# Nanobody substitutions against a Tumebacillus GRAM domain-containing protein

The target is a GRAM domain-containing protein from Tumebacillus.

Target sequence: MEDVLTSAGEQTLWSGLANRTQNAFRAVSGTLYLTNRKLSFVVHPFDSNVWGQNWSAELHEIKAVDLHPIDLKDLFGGGLRKRLRVEMVDGSVELFVVNHLERVIALLRQQIC

Starting nanobody (both chains are numbered sequentially): QVQLQESGGGLVQAGGSLRLSCAASGTIFSINDTGWYRQAPGKEREFVATILRSGTTIYADSVKGRFTISRDNAKNTVYLQMNSLKPEDTAVYYCAVRYFYGGNDLLYTEYWGQGTQVTVSS

Modelled complex:
């Protein structure tokens, strides 16, 4: 798995468990990897995650990262916790529940300057 | 292997009551978050109520004051008491559990029941 995510010269800077919001009633468990070139989400191979998909973005495709506040309307979508909000240059948004959210935001902001 | 079975649905007149049950095998509700969702024909599935493993309950605005979620740990069963039913409550009701793997809050998946039909006639 790690060999598929990294190539020569690419270095993993951080990784951690995450839940990627699909909609207001679903989030998919996986691992979020930050390298010197990209941010990647790899779905855990649980049977119930068969509909979940991997996701990735090159760092230059990321416009901003922020804290997304608690939103009880997204209850099973991860909204019981503050989430990592990743805004793409194309205007799309991804939401992830991660531990140590403020540290992760700070680290990502260093990489996308 | 987690399996959920809903029961208690049926046809009821507006203003009436129904009690839905969700029984589980392969997990224990008291250590997981459990919820009810519903899907009316032609609409997206929507949140109804949740009981967290802490015992905290959360309701959609549309059902607050009419529906009550509860958990019987001895029977490993979650209930949805639905009072003052309206025709707009007509839907298939699904039980769902957020099953946690080990001690990590972020390592979970969701299991869903097959659903039970609730039809409220005017």
């Amino acid at each position: 798995m790690e060999d598929v995510l990294t190539s020569a010269g690419e270095q993993t800077l951080w990784s951690g468990l995450a839940n990627r919001t699909q909609n207001a009633f679903r989030a998919v468990s996986g691992t979020l990897y930050l390298t010197n070139r990209k941010l990647s989400f790899v779905v855990h191979p649980f049977d119930s995650n068969v509909w979940g998909q991997n996701w990735s973005a090159e760092l230059h495709e990321i416009k901003a990262v922020d804290l997304h506040p608690i939103d009880l309307k997204d209850l099973f979508g991860g909204g019981l916790r503050k989430r990592l909000r990743v805004e793409m240059v194309d205007g799309s948004v991804e939401l992830f529940v991660v531990n140590h959210l403020e540290r992760v935001i700070a680290l990502l902001r260093q990489q996308i300057c | 292997q987690v399996q959920l079975q809903e029961s208690g649905g049926g046809l009821v007149q507006a203003g009436g009551s129904l009690r839905l049950s969700c029984a589980a095998s392969g997990t224990i509700f008291s250590i997981n978050d459990t919820g009810w969702y519903r899907q009316a024909p032609g609409k997206e599935r929507e949140f109804v109520a949740t009981i967290l493993r802490s015992g905290t309950t959360i309701y959609a605005d549309s059902v607050k004051g009419r529906f009550t979620i509860s958990r019987d740990n001895a029977k490993n069963t979650v209930y949805l008491q639905m009072n003052s039913l309206k025709p707009e409550d007509t839907a298939v009701y699904y039980c769902a559990v957020r099953y946690f793997y080990g001690g990590n809050d972020l390592l979970y998946t969701e299991y869903w029941g097959q659903g039970t039909q609730v039809t409220v006639s005017s």

Every structure and binding verdict here comes from computation, with no experimental measurement behind it.

## L107Y

The predicted effect of L107Y is unfavorable for binding. In the starting design, the binder's L107 in CDR3 rests against target L17, H44 and F46. With tyrosine there, no reliable binding pose emerges. A plausible reading is that this largely nonpolar patch suits leucine better than a longer, rigid ring ending in a hydroxyl.

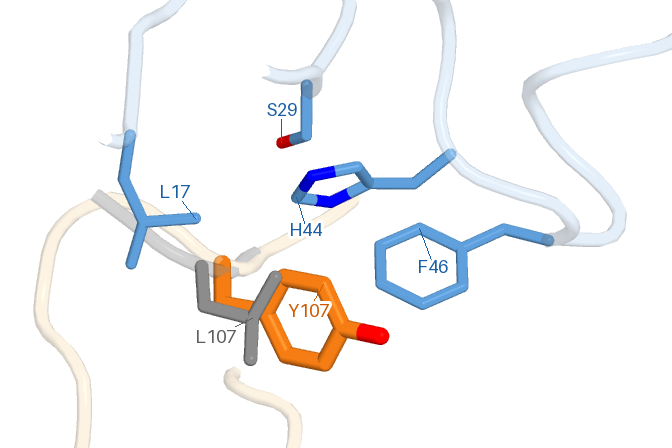
L107Y near target L17, H44 and F46, with the old side chain in gray, the new one in orange and target residues in blue. Each close-up shows one of several predicted models, with close polar atoms joined by dashes; some don't hold up in repeat predictions, and the text doesn't count them.

## Y108M

Checked in silico, Y108M looks like a wash. The binder's Y108 lies against target N19 and hydrogen-bonds to S29 through its own backbone. Methionine keeps both and also reaches target A27, while binder E110 gains a salt bridge to target R26. The ring appears dispensable, but the additions bring no clear benefit, so the starting design remains the running best.

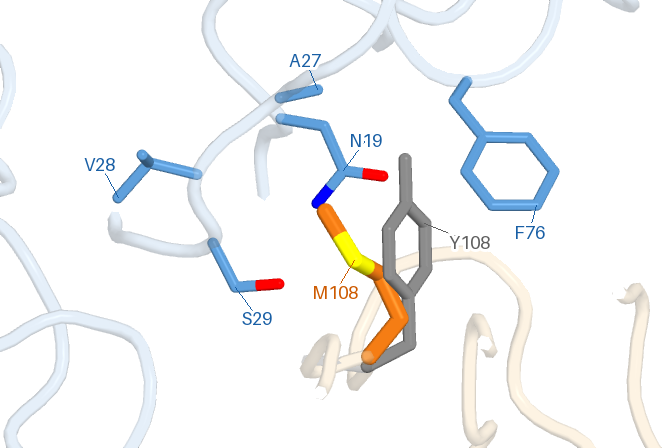
Y108M with target N19, A27, S29 and their neighbors.

## T50Y+N104P

The T50Y+N104P mutant is predicted to be a worse binder than the running best. Binder T50 in CDR2 sits against target L75, while N104 in CDR3 only grazes target L17. The mutant cannot be placed with confidence. Tyrosine may crowd L75, or proline may distort the loop, and the pair doesn't let us separate the two.

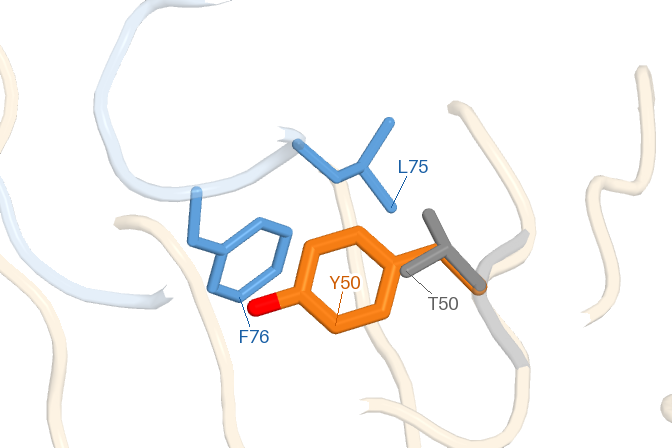
T50Y beside target L75 and F76, with the mutant laid onto the earlier design's pose.

## Y111G

In the model, Y111G seems not to matter for binding. Neither tyrosine nor glycine makes a lasting target contact from this position at the end of CDR3. The hydrogen bond from binder R98 to the backbone of target L75 disappears without evident cost, an early hint that it is optional.

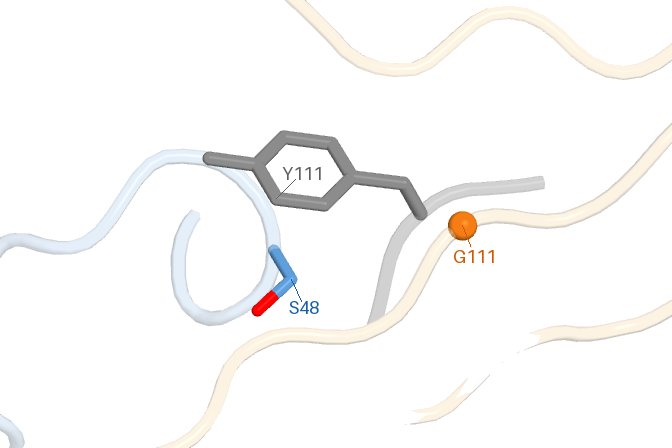
Y111G near target S48.

## Y111F

Y111F comes out neutral for predicted binding. Removing the hydroxyl leaves a ring that just brushes target S48, where tyrosine had no consistent contact. Together with the glycine result, this suggests that the starting design asks little of its side chain at 111.

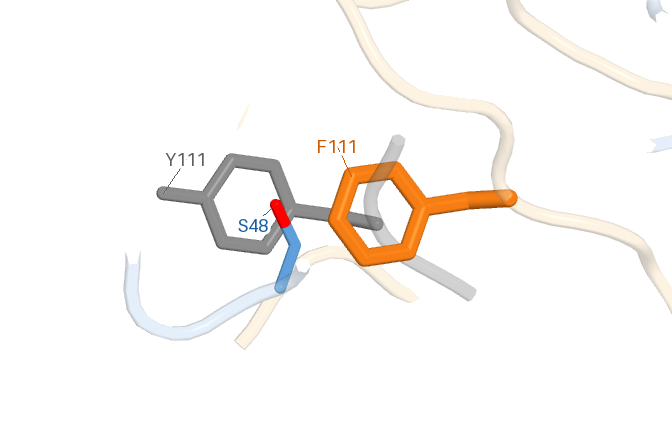
Y111F near target S48.

## D33W

On computed binding, D33W looks like an even trade. Binder D33 in CDR1 hardly reaches target F76, whereas tryptophan lies against both F76 and L80, a natural match for a large nonpolar ring.

Binder Y108 and E110 gain hydrogen bonds with target A27 and S48, respectively, but the Y108 bond to target S29 and the R98 bond to target L75 go. The gains and losses may cancel, and D33W is not kept.

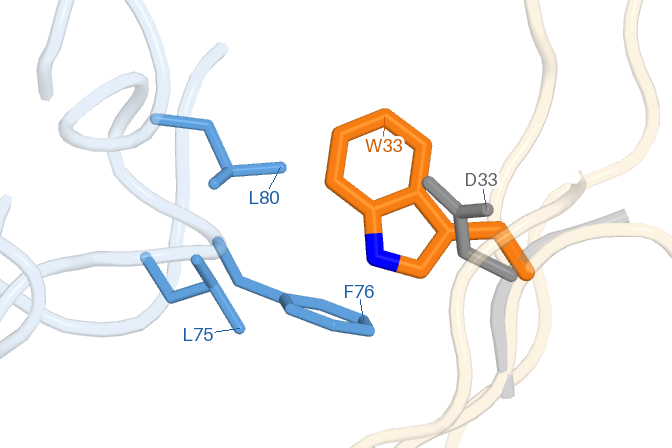
D33W with target L75, F76 and L80.

## T50N+L106Y

The T50N+L106Y mutant is expected to bind less well than the running best. Binder T50 contacts target L75. Binder L106 in CDR3 nestles among target L17, N19, V97 and V98, with its backbone hydrogen-bonded to N19 and S29.

The mutant has no dependable pose. Asparagine is a more polar neighbor for L75, and tyrosine may be too bulky for the leucine's site, so either could be responsible.

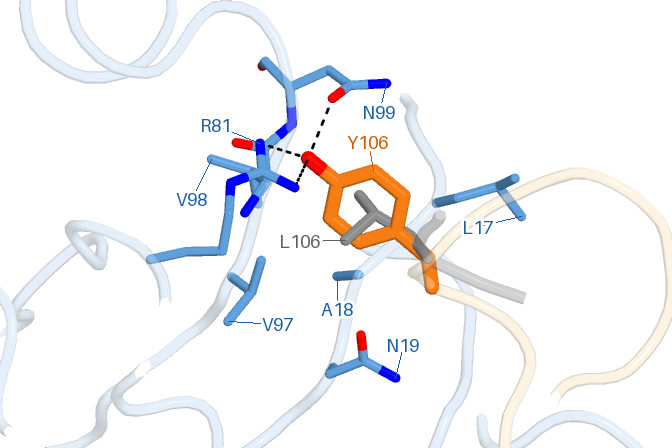
L106Y among target L17, N19, V97, V98 and nearby residues.

## L106N

L106N seems to hurt modelled binding badly, and the complex is no longer predicted with confidence. Asparagine is close to leucine in size and could in principle make the same backbone hydrogen bonds. That points to side-chain chemistry: a polar amide is probably a poor replacement against target L17, V97 and V98.

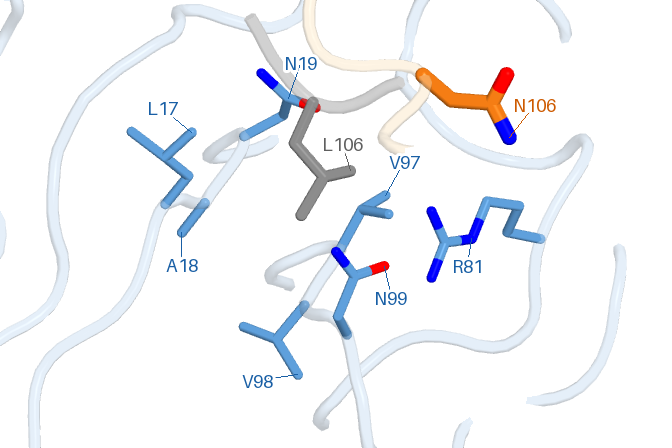
L106N laid onto the earlier design's pose, near target L17, N19, V97 and V98.

## R98V

The predicted effect of R98V is strongly unfavorable. Binder R98, early in CDR3, leans on target F76 and hydrogen-bonds to the backbone of L75. Valine yields no trustworthy pose. Since other mutants lose that hydrogen bond harmlessly, a likelier explanation is that the short side chain covers F76 poorly or changes how the loop sits.

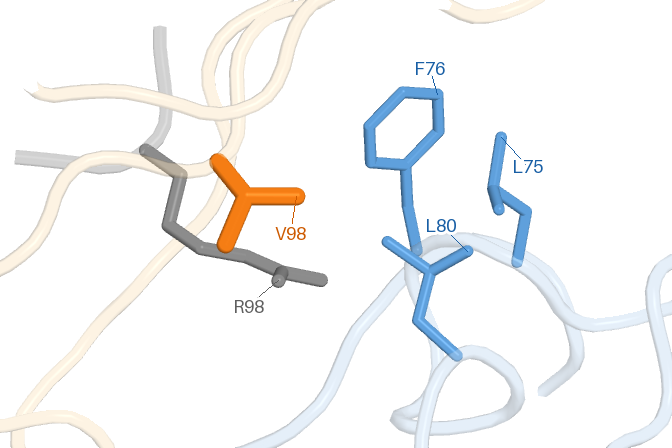
R98V with target L75, F76 and L80.

## L106E

In silico, L106E looks like a major downgrade, with no convincing placement on the target. It puts a carboxylate where the binder's leucine meets target L17, V97 and V98. Burying a charge is costly, and target R81 nearby evidently doesn't rescue it. As with asparagine, the inference is that this site needs a nonpolar side chain.

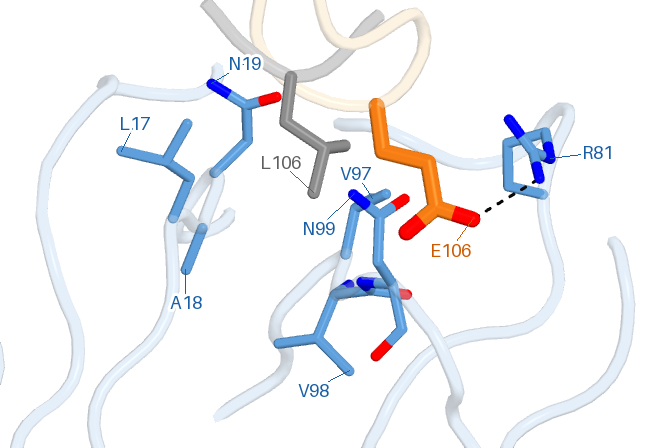
L106E with target L17, R81, V97, V98 and their neighbors.

## Y108D

Y108D is predicted to bind more weakly than the running best. The binder's tyrosine provided contact with target N19 and a backbone hydrogen bond to S29, and with aspartate the pose becomes uncertain. Methionine is tolerated here, so losing the ring is unlikely to be the cause. A negative charge close against the target's strand is the more plausible problem.

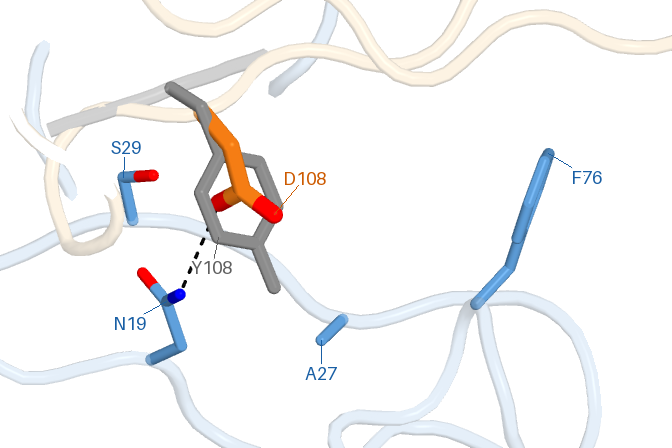
Y108D near target N19, A27, S29 and F76.

## Y108S+E110M

Y108S+E110M seems to make little difference to computed binding. Serine at binder position 108 gives up the contact with target N19 but retains the backbone bond to S29. Methionine at 110, also in CDR3, touches target F76 as glutamate did, and binder R98 loses its bond to target L75.

A small, uncharged residue is thus workable at 108 in this pairing, although one substitution could be offsetting the other. The starting design is still the running best.

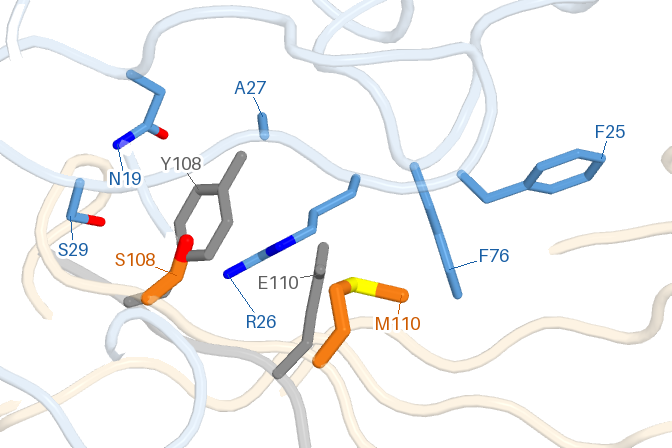
Y108S+E110M with target N19, S29, F76 and surrounding residues.

## R98P

R98P is strongly unfavorable for predicted binding and leaves the pose unresolved. The binder gives up the arginine that reached target L75 and F76. Like valine, proline is short, and it also restricts the backbone and removes its NH. Poor reach, a misshapen CDR3 or both could explain the result.

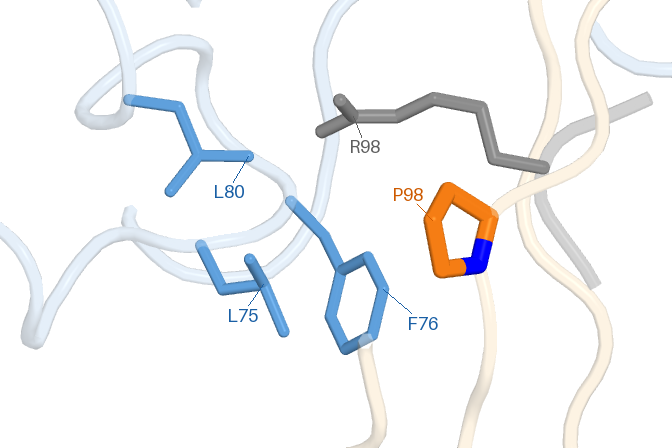
R98P with target L75, F76 and L80.

## T109Q+E110Q

Checked computationally, T109Q+E110Q looks like an upgrade. At binder position 109, threonine's contact with target S48 gives way to glutamine lying against F46. At 110, glutamate touched target F76, whereas glutamine rests on R26 and hydrogen-bonds to the backbones of F25 and A27.

An amide can both donate and accept hydrogen bonds, which probably suits exposed backbone better than a carboxylate does. Neither substitution is tested alone, so the credit belongs to the pair. Binder R98 loses its bond to target L75, and this mutant becomes the running best.

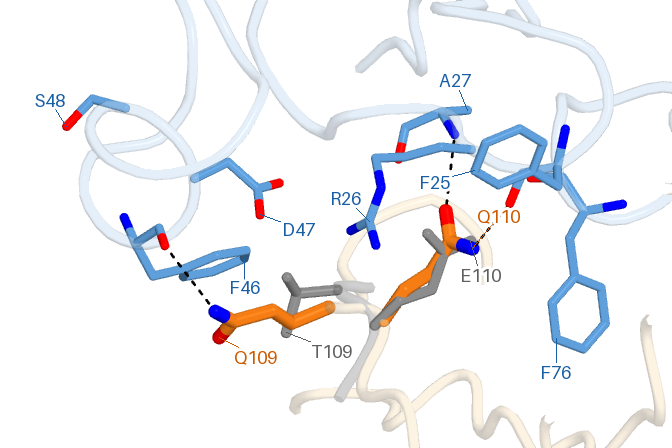
T109Q+E110Q with target F25, R26, A27, F46, S48 and F76.

## R98I

With the two glutamines in place, R98I is predicted to bind about as well as the running best. Isoleucine contacts target F76 just as arginine does. Hydrogen bonds reshuffle: binder L106 loses those to target N19 and S29, while binder D105 gains one to N19 and Y108 one to target F76.

So a positive charge at 98 is not essential here. Isoleucine may reach far enough where valine and proline don't, but the background differs too, which clouds the comparison. R98 stays.

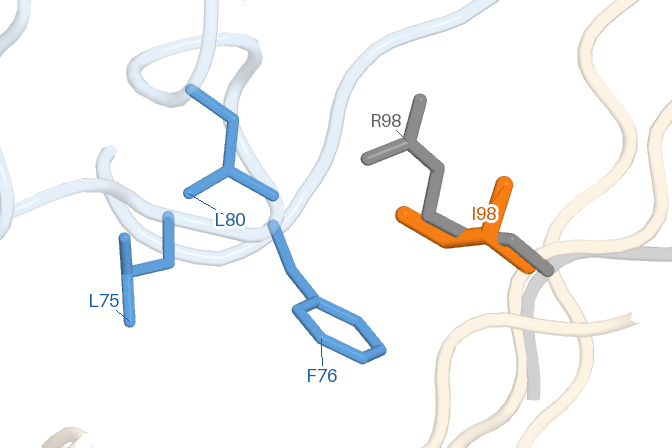
R98I with target L75, F76 and L80.

## Y108M on the T109Q+E110Q background

Here Y108M seems to help predicted binding. As before, methionine keeps the contact with target N19 and the backbone bond to S29, and adds A27. Binder Q110 now also meets target F76, and Y111 settles against target S48.

There are costs: binder I58, Y101 and L107 lose touch with target L72, F46 and H44, respectively, and binder R45 comes close to the like-charged target R26. The same substitution was neutral earlier, so its flexible side chain may pay off only alongside the glutamines. It joins the running best.

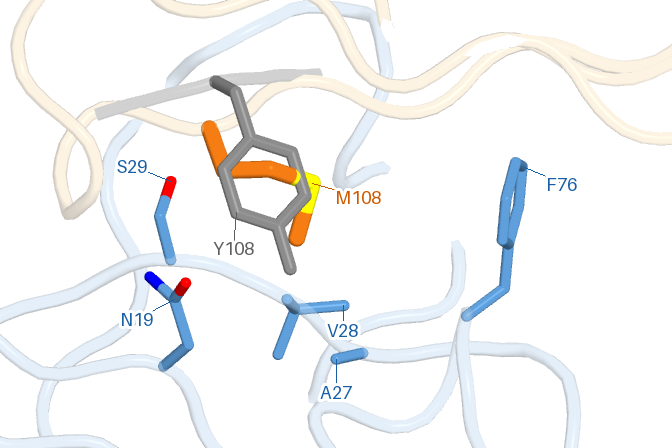
Y108M with target N19, A27, S29 and F76.

## V97G

The computed effect of V97G is favorable for binding. This is the binder's V97, near the base of CDR3, and both valine and glycine merely skim target F76, so direct contact doesn't explain the gain.

Elsewhere, binder D105 forms a salt bridge with target R81, D33 closes on target F76 and L107 gains contact with target F46, while Y111 loses a hydrogen bond to target D47. Glycine may give the loop room to settle. V97G is carried forward.

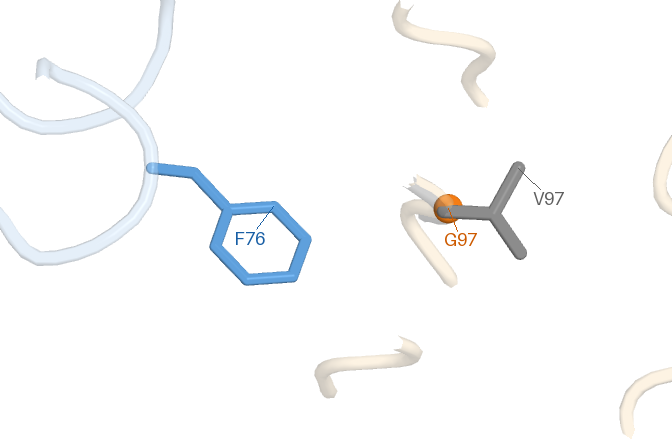
The binder's V97G near target F76.

## M108V

M108V looks like a downgrade in the model. Valine keeps the backbone bond to target S29 but loses methionine's contacts with N19 and A27. Binder Y111 also leaves target S48, and a regained bond from L106 to target S29 doesn't compensate. Serine's tolerance came in a different background; in this one, methionine's reach appears to count.

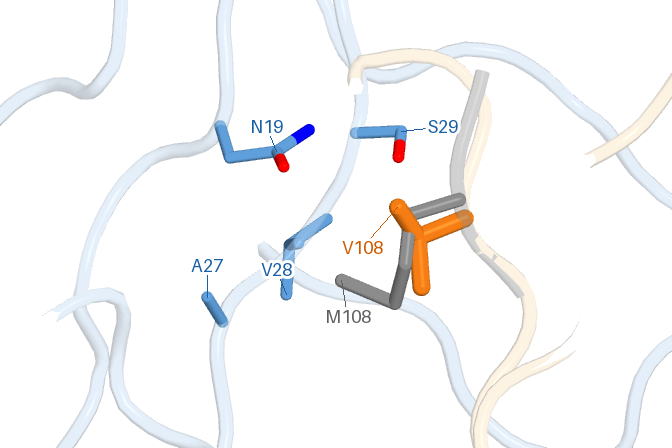
M108V with target N19, A27, V28 and S29.

## Y111N

Y111N is predicted to be a far worse binder than the running best. The binder's Y111 now lies against target S48, and asparagine holds no stable contact. Binder D33 and L107 also lose target F76 and F46, respectively, although L106 regains its bond to target S29.

Even glycine was acceptable here in the starting design, when the ring was idle. The tyrosine may since have become a support for the rearranged loop.

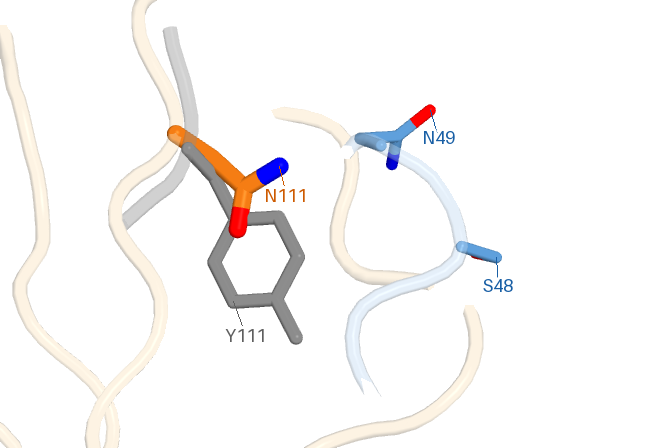
Y111N near target S48 and N49.

## The overall best design

The best design carries V97G+Y108M+T109Q+E110Q, all in CDR3. It is predicted to bind far better than the start, with a confidently modelled interface.

Final sequence: QVQLQESGGGLVQAGGSLRLSCAASGTIFSINDTGWYRQAPGKEREFVATILRSGTTIYADSVKGRFTISRDNAKNTVYLQMNSLKPEDTAVYYCAGRYFYGGNDLLMQQYWGQGTQVTVSS

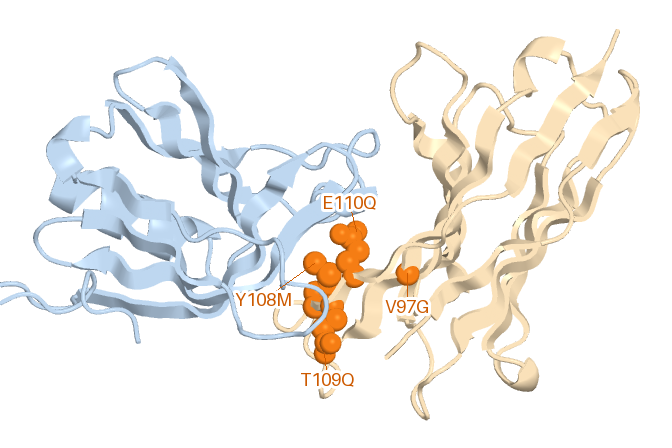
The whole final complex, with the target in pale blue, the binder in pale orange and the side chains that differ from the start as orange spheres.

## What this target wants from a binder

The predictions favor nonpolar cover for target F25, L75 and F76, much of it from the nanobody's framework. Binder Y37, R45 and W112 meet F25, while F47, T50 and I58 meet L75. Binder D33, Y37, A96 and R98 surround F76. At 98, arginine works in the model, as does isoleucine in the background tested.

In CDR3, they favor leucine at 106 against target L17, V97 and V98, and leucine at 107 against target L17 and F46. Methionine at 108 spans target N19 and A27 while its backbone bonds to S29. It benefits from the glutamine pair, with Q109 on target F46 and Q110 bonding to the backbones of target F25, A27 and F76. Glycine at binder 97 accompanies a salt bridge from D105 to target R81, and tyrosine at 111 is worth keeping once it rests on target S48.

The predictions argue against polar or charged side chains at 106, tyrosine at 107, aspartate or valine at 108, valine or proline at 98, and asparagine at 111. Each verdict belongs to the background it was computed in, so recheck a substitution whenever its neighbors change.